A protein surface that mixes nonpolar side chains with amides and acids poses a double problem: a binder has to cover the greasy patches without stranding the polar groups beside them. The site considered here, on a RelE/ParE family plasmid stabilization system protein from Capnocytophaga, was such a surface, built mostly from helices and strands. The binder was an antibody Fv, examined as a ranked series of variants. Nothing was measured in a laboratory; all structures and effects on binding were predicted by a model.

Target sequence: MSFSLIFHPRAEKELNDIIDYYNVFRENLGFEAYNEIVDYIETLKDFSFVVPKKYEEVRIFFTKRFHFGIHYIVLEELSEVIIIAIINTKQQIKEHQIFNRISDIKD

Starting design: VH: EVQLVESGGGLVQPGGSLRLSCAASGFILGIYSMNWVRQAPGKGLEWVGEIANKRYSYTTHYAESVKGRFTISRDDSKNSLYLQMNSLKTEDTAVYYCARDPRLFRMRDHQLADLDPWGQGTTVTVSS VL: DIVMTQTPLSLSVTPGQPASISCKSSQSLLLKKHSTLLNWVLQKPGQSPQRLIYEASLRASGVPDRFSGSGSGTDFTLKISRVEAEDVGVYYCMQGLSPVTFGQGTKLEIK

Modelled complex:
Amino acid sequence: MSFSLIFHPRAEKELNDIIDYYNVFRENLGFEAYNEIVDYIETLKDFSFVVPKKYEEVRIFFTKRFHFGIHYIVLEELSEVIIIAIINTKQQIKEHQIFNRISDIKD
Amino acid sequence: EVQLVESGGGLVQPGGSLRLSCAASGFILGIYSMNWVRQAPGKGLEWVGEIANKRYSYTTHYAESVKGRFTISRDDSKNSLYLQMNSLKTEDTAVYYCARDPRLFRMRDHQLADLDPWGQGTTVTVSS
Amino acid sequence: DIVMTQTPLSLSVTPGQPASISCKSSQSLLLKKHSTLLNWVLQKPGQSPQRLIYEASLRASGVPDRFSGSGSGTDFTLKISRVEAEDVGVYYCMQGLSPVTFGQGTKLEIK
Repeated sequence: MSFSLIFHPRAEKELNDIIDYYNVFRENLGFEAYNEIVDYIETLKDFSFVVPKKYEEVRIFFTKRFHFGIHYIVLEELSEVIIIAIINTKQQIKEHQIFNRISDIKD
Repeated sequence: EVQLVESGGGLVQPGGSLRLSCAASGFILGIYSMNWVRQAPGKGLEWVGEIANKRYSYTTHYAESVKGRFTISRDDSKNSLYLQMNSLKTEDTAVYYCARDPRLFRMRDHQLADLDPWGQGTTVTVSS
Repeated sequence: DIVMTQTPLSLSVTPGQPASISCKSSQSLLLKKHSTLLNWVLQKPGQSPQRLIYEASLRASGVPDRFSGSGSGTDFTLKISRVEAEDVGVYYCMQGLSPVTFGQGTKLEIK
């Protein structure tokens, strides 16, 4: 079954920040990063359970070229995949911030 | 700096046609859905229509007041947005703004619009 | 189409005093549990519109904290805690759930 994709506003902001970051280095590089990240996110509509939980209910899907972790949860009863964060794999994960975003969605 | 600049406004007679352009700089237009909004003299804001990005198949939507007469198009390779206005009426007299939708994703079954930034506007006058 | 109704349509405020603008939608603007498609836009005299508030309550970059948005569902409020001379202009609420519609505008003046 295909799942609906839902974005936490902070995850959407992080993707915009990633686009702006890579455009500093080359004119179209942000567009390439955007396309990879979005292509990976789109696969979660059909394959959200293939990636095991990493911590608590959070799953992390890693992009190959640009090295981002797509942090998400699955609300199975609603057929929803919630994109919580998009974080560079070399960046320290601030789990309390992730849990706050999950709390926003479940309320 | 992120910027939108409209051009192509002018004076045209009822029944005439006009093509507006919107040039984007400081960001990649191809990532975003884009919108046209107008403002008649001394009146409020009225949404004209939108065009989605490539990921959403360039789908367009229009306000009922312009449907069938106006066509939105884009050329992502030129970082440009266009509004073709045909069969113009005096009630189409307005300042026309292009505006970016900074939202990157659409929820299923919903047209989402958030407008930032706005261009400076270009004036269209439809008068005999 | 979703009808957006603003009150008042005109507001004259003494500098330093608060101001409040109401916006009501004909349908709920709540999309899923965490998204409300209500924006506030300011058009200063002679200028293009600019975004003030998005998602009903989030301030756009560079907007002073004297501006706040609140509300959910169908009833929304923009508040200015202390009006300054630079705040004059026309304030519009805007919904983005379906074909975009704007409120009629509220003209803010200093008296």

Numbering is sequential along each chain, without an antibody scheme. Binder residues are marked heavy-chain or light-chain, and all others belong to the target.

In the starting model, heavy-chain I28 and I31 lay against target F31, heavy-chain R55 paired with target D39, and heavy-chain L104 and F105 met the helix bearing target E12 and L15. Light-chain K32 and H34 reached target I6, on a strand. Each candidate made one replacement in the best design so far and was compared with it.

The first candidate changed L to N at heavy-chain position 104, in CDR-H3. The leucine had rested against target E12, L15, N16 and I19, with a backbone hydrogen bond to E12. Asparagine here: a worse binder, by prediction. The model could not place the new residue with confidence, so its contacts were unknown. A small amide was probably a poor substitute for a hydrocarbon side chain beside L15. The leucine stayed.

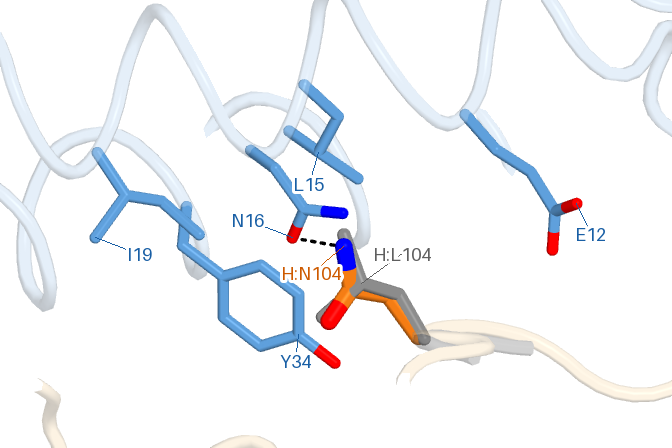
L to N at heavy-chain position 104, with the old side chain in gray, the new one in orange, and target E12, L15, N16, I19 and Y34 in blue. Throughout, dashed lines are the polar contacts of just the one model drawn; a bond that most other predictions lack is treated as absent in the text.

Next came H to F at light-chain position 34, in CDR-L1, where the histidine had touched target I6. My guess from the model was that this replacement strengthened binding. The phenylalanine kept I6 and also reached target F7, H8, P9, I82, D104 and I105. Elsewhere, heavy-chain F105 gained contact with target E12 and I41, and light-chain K33 formed a salt bridge to target E80. A nonpolar ring costs less to remove from water than an imidazole, which likely let it settle into this largely hydrophobic patch. The replacement was carried forward.

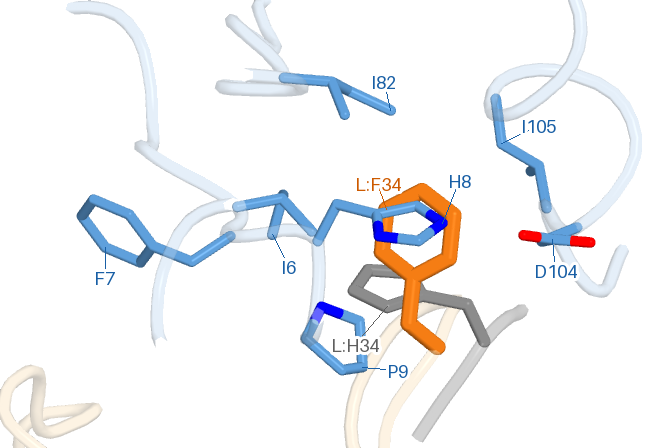
H to F at light-chain position 34, with target I6, F7, H8, P9, I82, D104 and I105.

In the same loop, T to Y at light-chain position 36 replaced a threonine that had hydrogen-bonded to target K106. With tyrosine, the binder was predicted to grip the target about the same. The ring found no lasting partner, and heavy-chain I28 lost contact with target N23. The threonine's bond was apparently worth little, as often happens where water can take its place. The best design so far was unchanged.

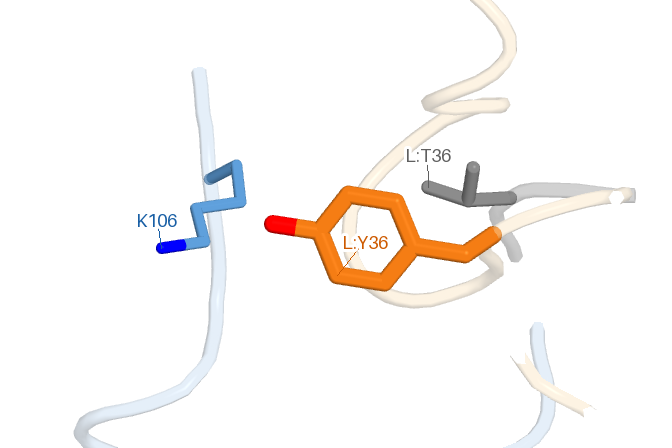
T to Y at light-chain position 36, with target K106.

Another candidate changed G to M at heavy-chain position 30, in CDR-H1, where the glycine had only grazed target F31. Methionine here: no change in computed binding. It did settle against F31, but heavy-chain I28 lost target N23, and light-chain K33 lost its salt bridge to target E80 and its backbone hydrogen bond to target K106. The gain and the losses may have cancelled, or all may have been minor. The glycine was retained.

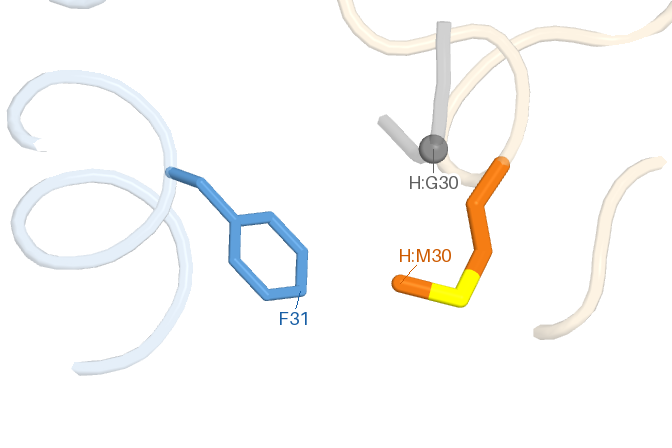
G to M at heavy-chain position 30, with target F31.

Back in CDR-H3, P to L at heavy-chain position 102 altered a residue whose one contact had been a backbone hydrogen bond to target N16. My reading of the prediction was that this strengthened binding greatly. The leucine made just the same bond, so its own contacts did not explain the gain.

Around it, however, heavy-chain R55 came against target Y34, heavy-chain R103 against target E12, and light-chain S35 against target P9. Heavy-chain L104 gave up target I19 and Y34, and heavy-chain I28 gave up target N23. Proline restricts the backbone, and removing it plausibly let the loop seat itself better. This candidate became the best design so far.

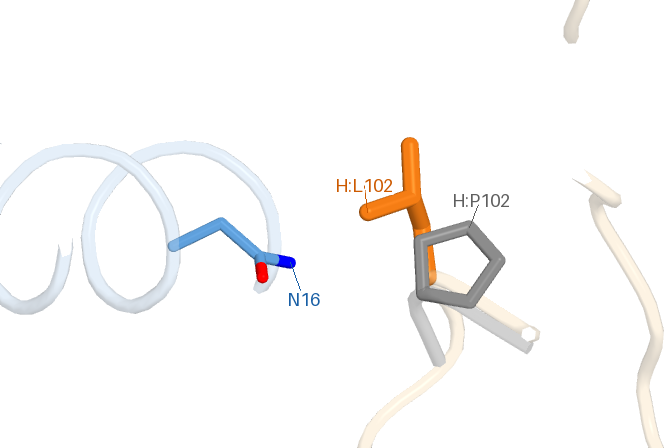
P to L at heavy-chain position 102, with target N16.

The following replacement was L to T at heavy-chain position 104. That leucine now touched target E12, L15 and N16 and still made its backbone hydrogen bond to E12. With threonine, the modelled binder gripped the target far worse. The backbone bond survived, but the side chain touched only target Y34. Heavy-chain N53 lost its hydrogen bond to Y34, and heavy-chain R55 lost its contacts with Y34 and N35. Threonine, like asparagine, is smaller and more polar than leucine, so both results suggested a need for nonpolar bulk against this helix. The leucine was kept.

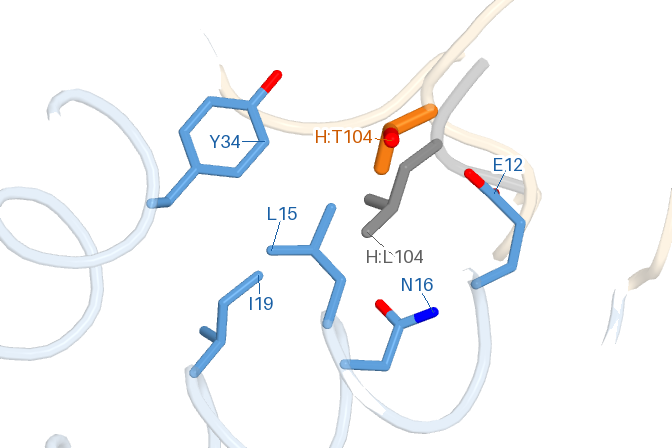
L to T at heavy-chain position 104, with target E12, L15, N16, I19 and Y34.

Then came L to M at heavy-chain position 102, where the leucine had bonded to target N16 through its backbone. Methionine for leucine: much the same binder, according to the model. It kept that bond and added side-chain contact with N16, while heavy-chain L104 lost its backbone bond to target E12. Leucine's branched shape seemed unnecessary, which fitted the idea that the earlier gain came from removing proline. The replacement was not adopted.

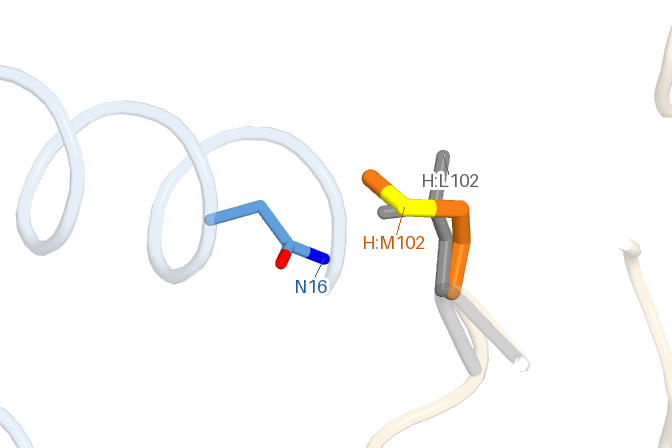
L to M at heavy-chain position 102, with target N16.

In CDR-H2, Y to G at heavy-chain position 58 changed a residue that had made no persistent contact with the target. My guess, following the computation, was that it weakened binding. Glycine made no such contact either, but its neighbours shifted. Heavy-chain N53 lost its hydrogen bond to target Y34, and heavy-chain R55 traded Y34 and N35 for a salt bridge to target E42. The tyrosine may have braced the loop, or glycine may have made it too flexible. The tyrosine remained.

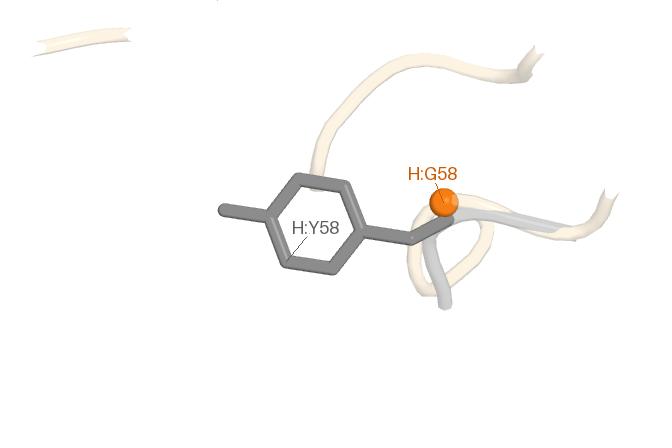
Y to G at heavy-chain position 58, with no target residue near enough to be drawn.

Nearby, a candidate changed R to I at heavy-chain position 55. The arginine had lain against target Y34 and V38, hydrogen-bonded to N35 and formed a salt bridge with D39. With isoleucine, the binder was expected to grip far worse. Contact with Y34 and V38 remained, but both polar interactions vanished. Light-chain F34 also regained target F7, and light-chain S35 lost target P9. Hydrocarbon alone was probably insufficient beside this acidic stretch of helix. The arginine stayed.

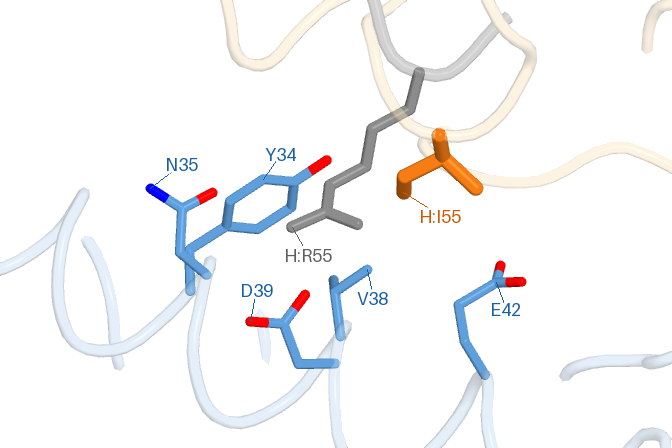
R to I at heavy-chain position 55, with target Y34, N35, V38, D39 and E42.

R to H at heavy-chain position 55 replaced that same arginine, with its contacts to target Y34, N35, V38 and D39. Histidine here: no real change in predicted binding. It touched V38 and E42 and hydrogen-bonded to E42, while heavy-chain F105 lost its backbone bond to target E12. Read alongside isoleucine, this suggested that the D39 salt bridge was dispensable if another polar interaction with the helix took over. The best design so far kept arginine.

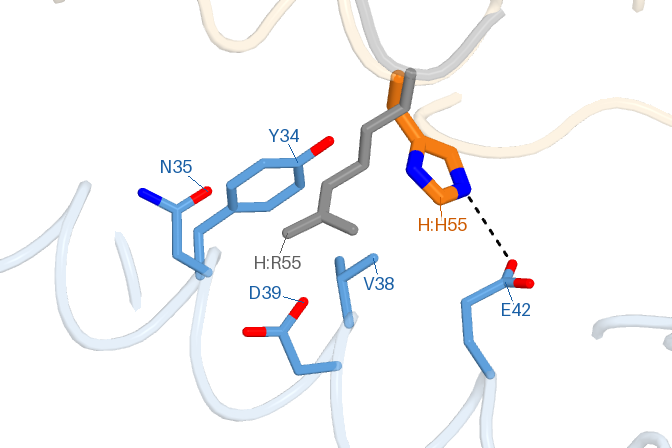
R to H at heavy-chain position 55, with target Y34, N35, V38, D39 and E42.

The next candidate changed L to K at heavy-chain position 102, whose link to the target had been the backbone bond to N16. I took the prediction to mean that binding was essentially unchanged. Lysine preserved the bond and leaned on N16, with no contacts altered elsewhere. Since leucine, methionine and a charged lysine all served similarly, the backbone probably mattered more than the side chain. Leucine was retained.

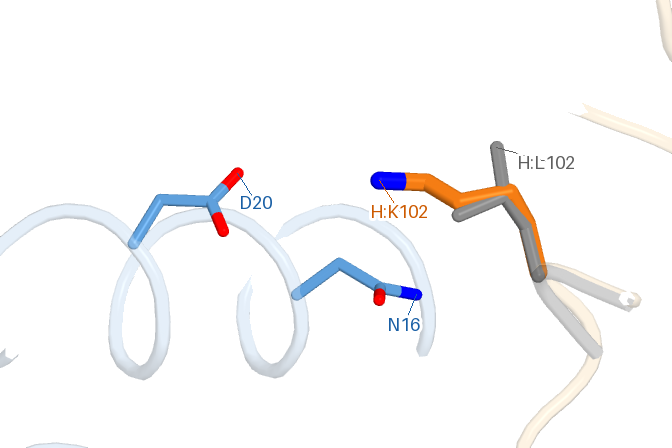
L to K at heavy-chain position 102, with target N16 and D20.

Further along CDR-H3 came F to M at heavy-chain position 105. The phenylalanine had nestled among target F7, E12, L15 and V38, with a backbone hydrogen bond to E12. With methionine, the binder gripped worse in the model. Only F7 and V38 remained in contact. Heavy-chain Y32 lost its hydrogen bond to target N16, and target Y34 exchanged contact with heavy-chain R55 for heavy-chain L104. A flexible thioether likely filled the space between strand and helices less well than a broad, rigid ring. The phenylalanine stayed.

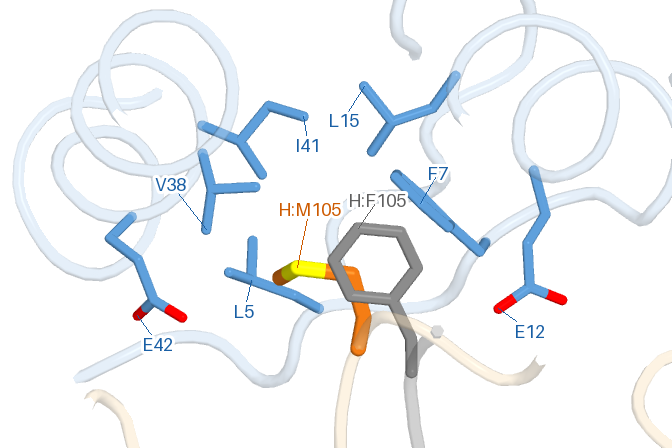
F to M at heavy-chain position 105, with target L5, F7, E12, L15, V38, I41 and E42.

R to K at heavy-chain position 103 replaced an arginine that had lain against target E12 and formed a salt bridge with it. Lysine for arginine: about the same computed binding. Lysine reproduced both interactions, although heavy-chain Y32 lost its bond to target N16. Either positive group appeared to satisfy the glutamate, and the replacement was not carried forward.

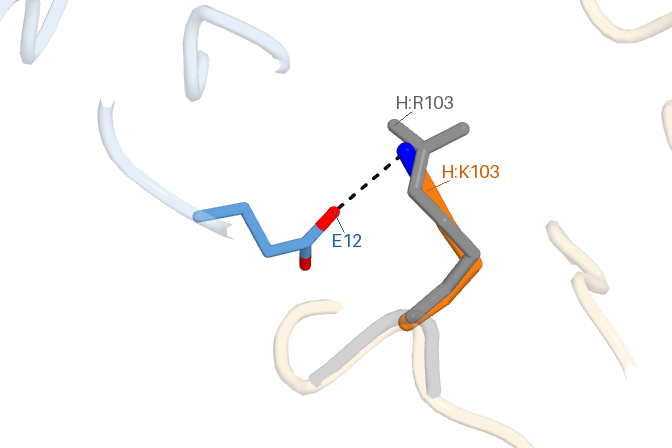
R to K at heavy-chain position 103, with target E12.

Also in CDR-H3, a candidate changed M to Y at heavy-chain position 107, where the methionine had touched target I6. My guess, based on the model, was that this strengthened binding. Tyrosine likewise touched only I6, but heavy-chain R108 gained a salt bridge to target E80, and light-chain Y54, in the framework, came against target K13. The benefit may therefore have been indirect, with the ring helping to position other residues. This replacement was kept.

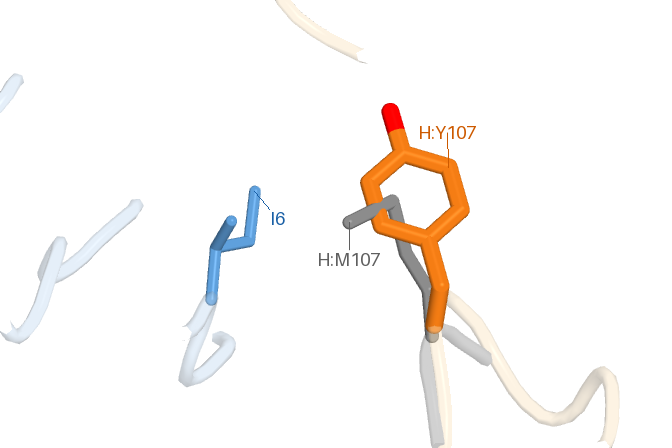
M to Y at heavy-chain position 107, with target I6.

The best design overall combined H to F at light-chain position 34, P to L at heavy-chain position 102 and M to Y at heavy-chain position 107. It was predicted to bind far better than the start, and its interface was modelled with confidence.

Final design: VH: EVQLVESGGGLVQPGGSLRLSCAASGFILGIYSMNWVRQAPGKGLEWVGEIANKRYSYTTHYAESVKGRFTISRDDSKNSLYLQMNSLKTEDTAVYYCARDLRLFRYRDHQLADLDPWGQGTTVTVSS VL: DIVMTQTPLSLSVTPGQPASISCKSSQSLLLKKFSTLLNWVLQKPGQSPQRLIYEASLRASGVPDRFSGSGSGTDFTLKISRVEAEDVGVYYCMQGLSPVTFGQGTKLEIK

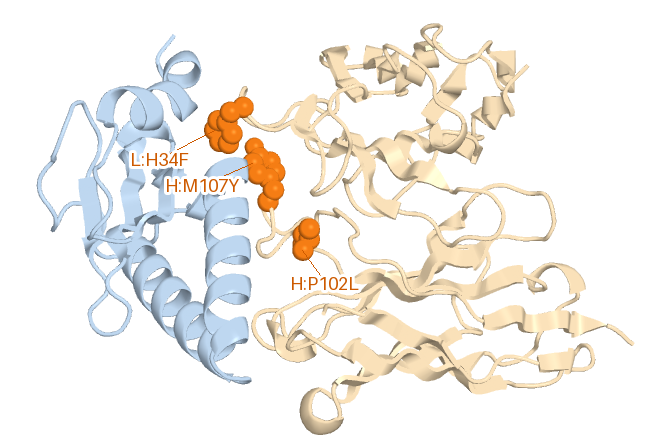
The whole final complex, with the target in pale blue, the binder in pale orange, and the side chains that differ from the start as orange spheres.

The predictions favored a nonpolar core: leucine at heavy-chain position 104 against target L15, and phenylalanine at heavy-chain position 105 among target F7, L15 and V38. They favored further rings at light-chain position 34, where phenylalanine covered target P9, I82 and I105, and at heavy-chain position 107, where tyrosine met target I6. The target's acids were suited by polar partners, namely arginine or histidine at heavy-chain position 55, and arginine or lysine at heavy-chain position 103.

Heavy-chain position 102 accepted leucine, methionine or lysine, but proline was strongly disfavored. The predictions also argued against small polar residues at heavy-chain position 104, methionine at 105, isoleucine at 55 and glycine at 58, even though that last position made no steady contact. Extra bulk at heavy-chain position 30 or light-chain position 36 brought no predicted benefit.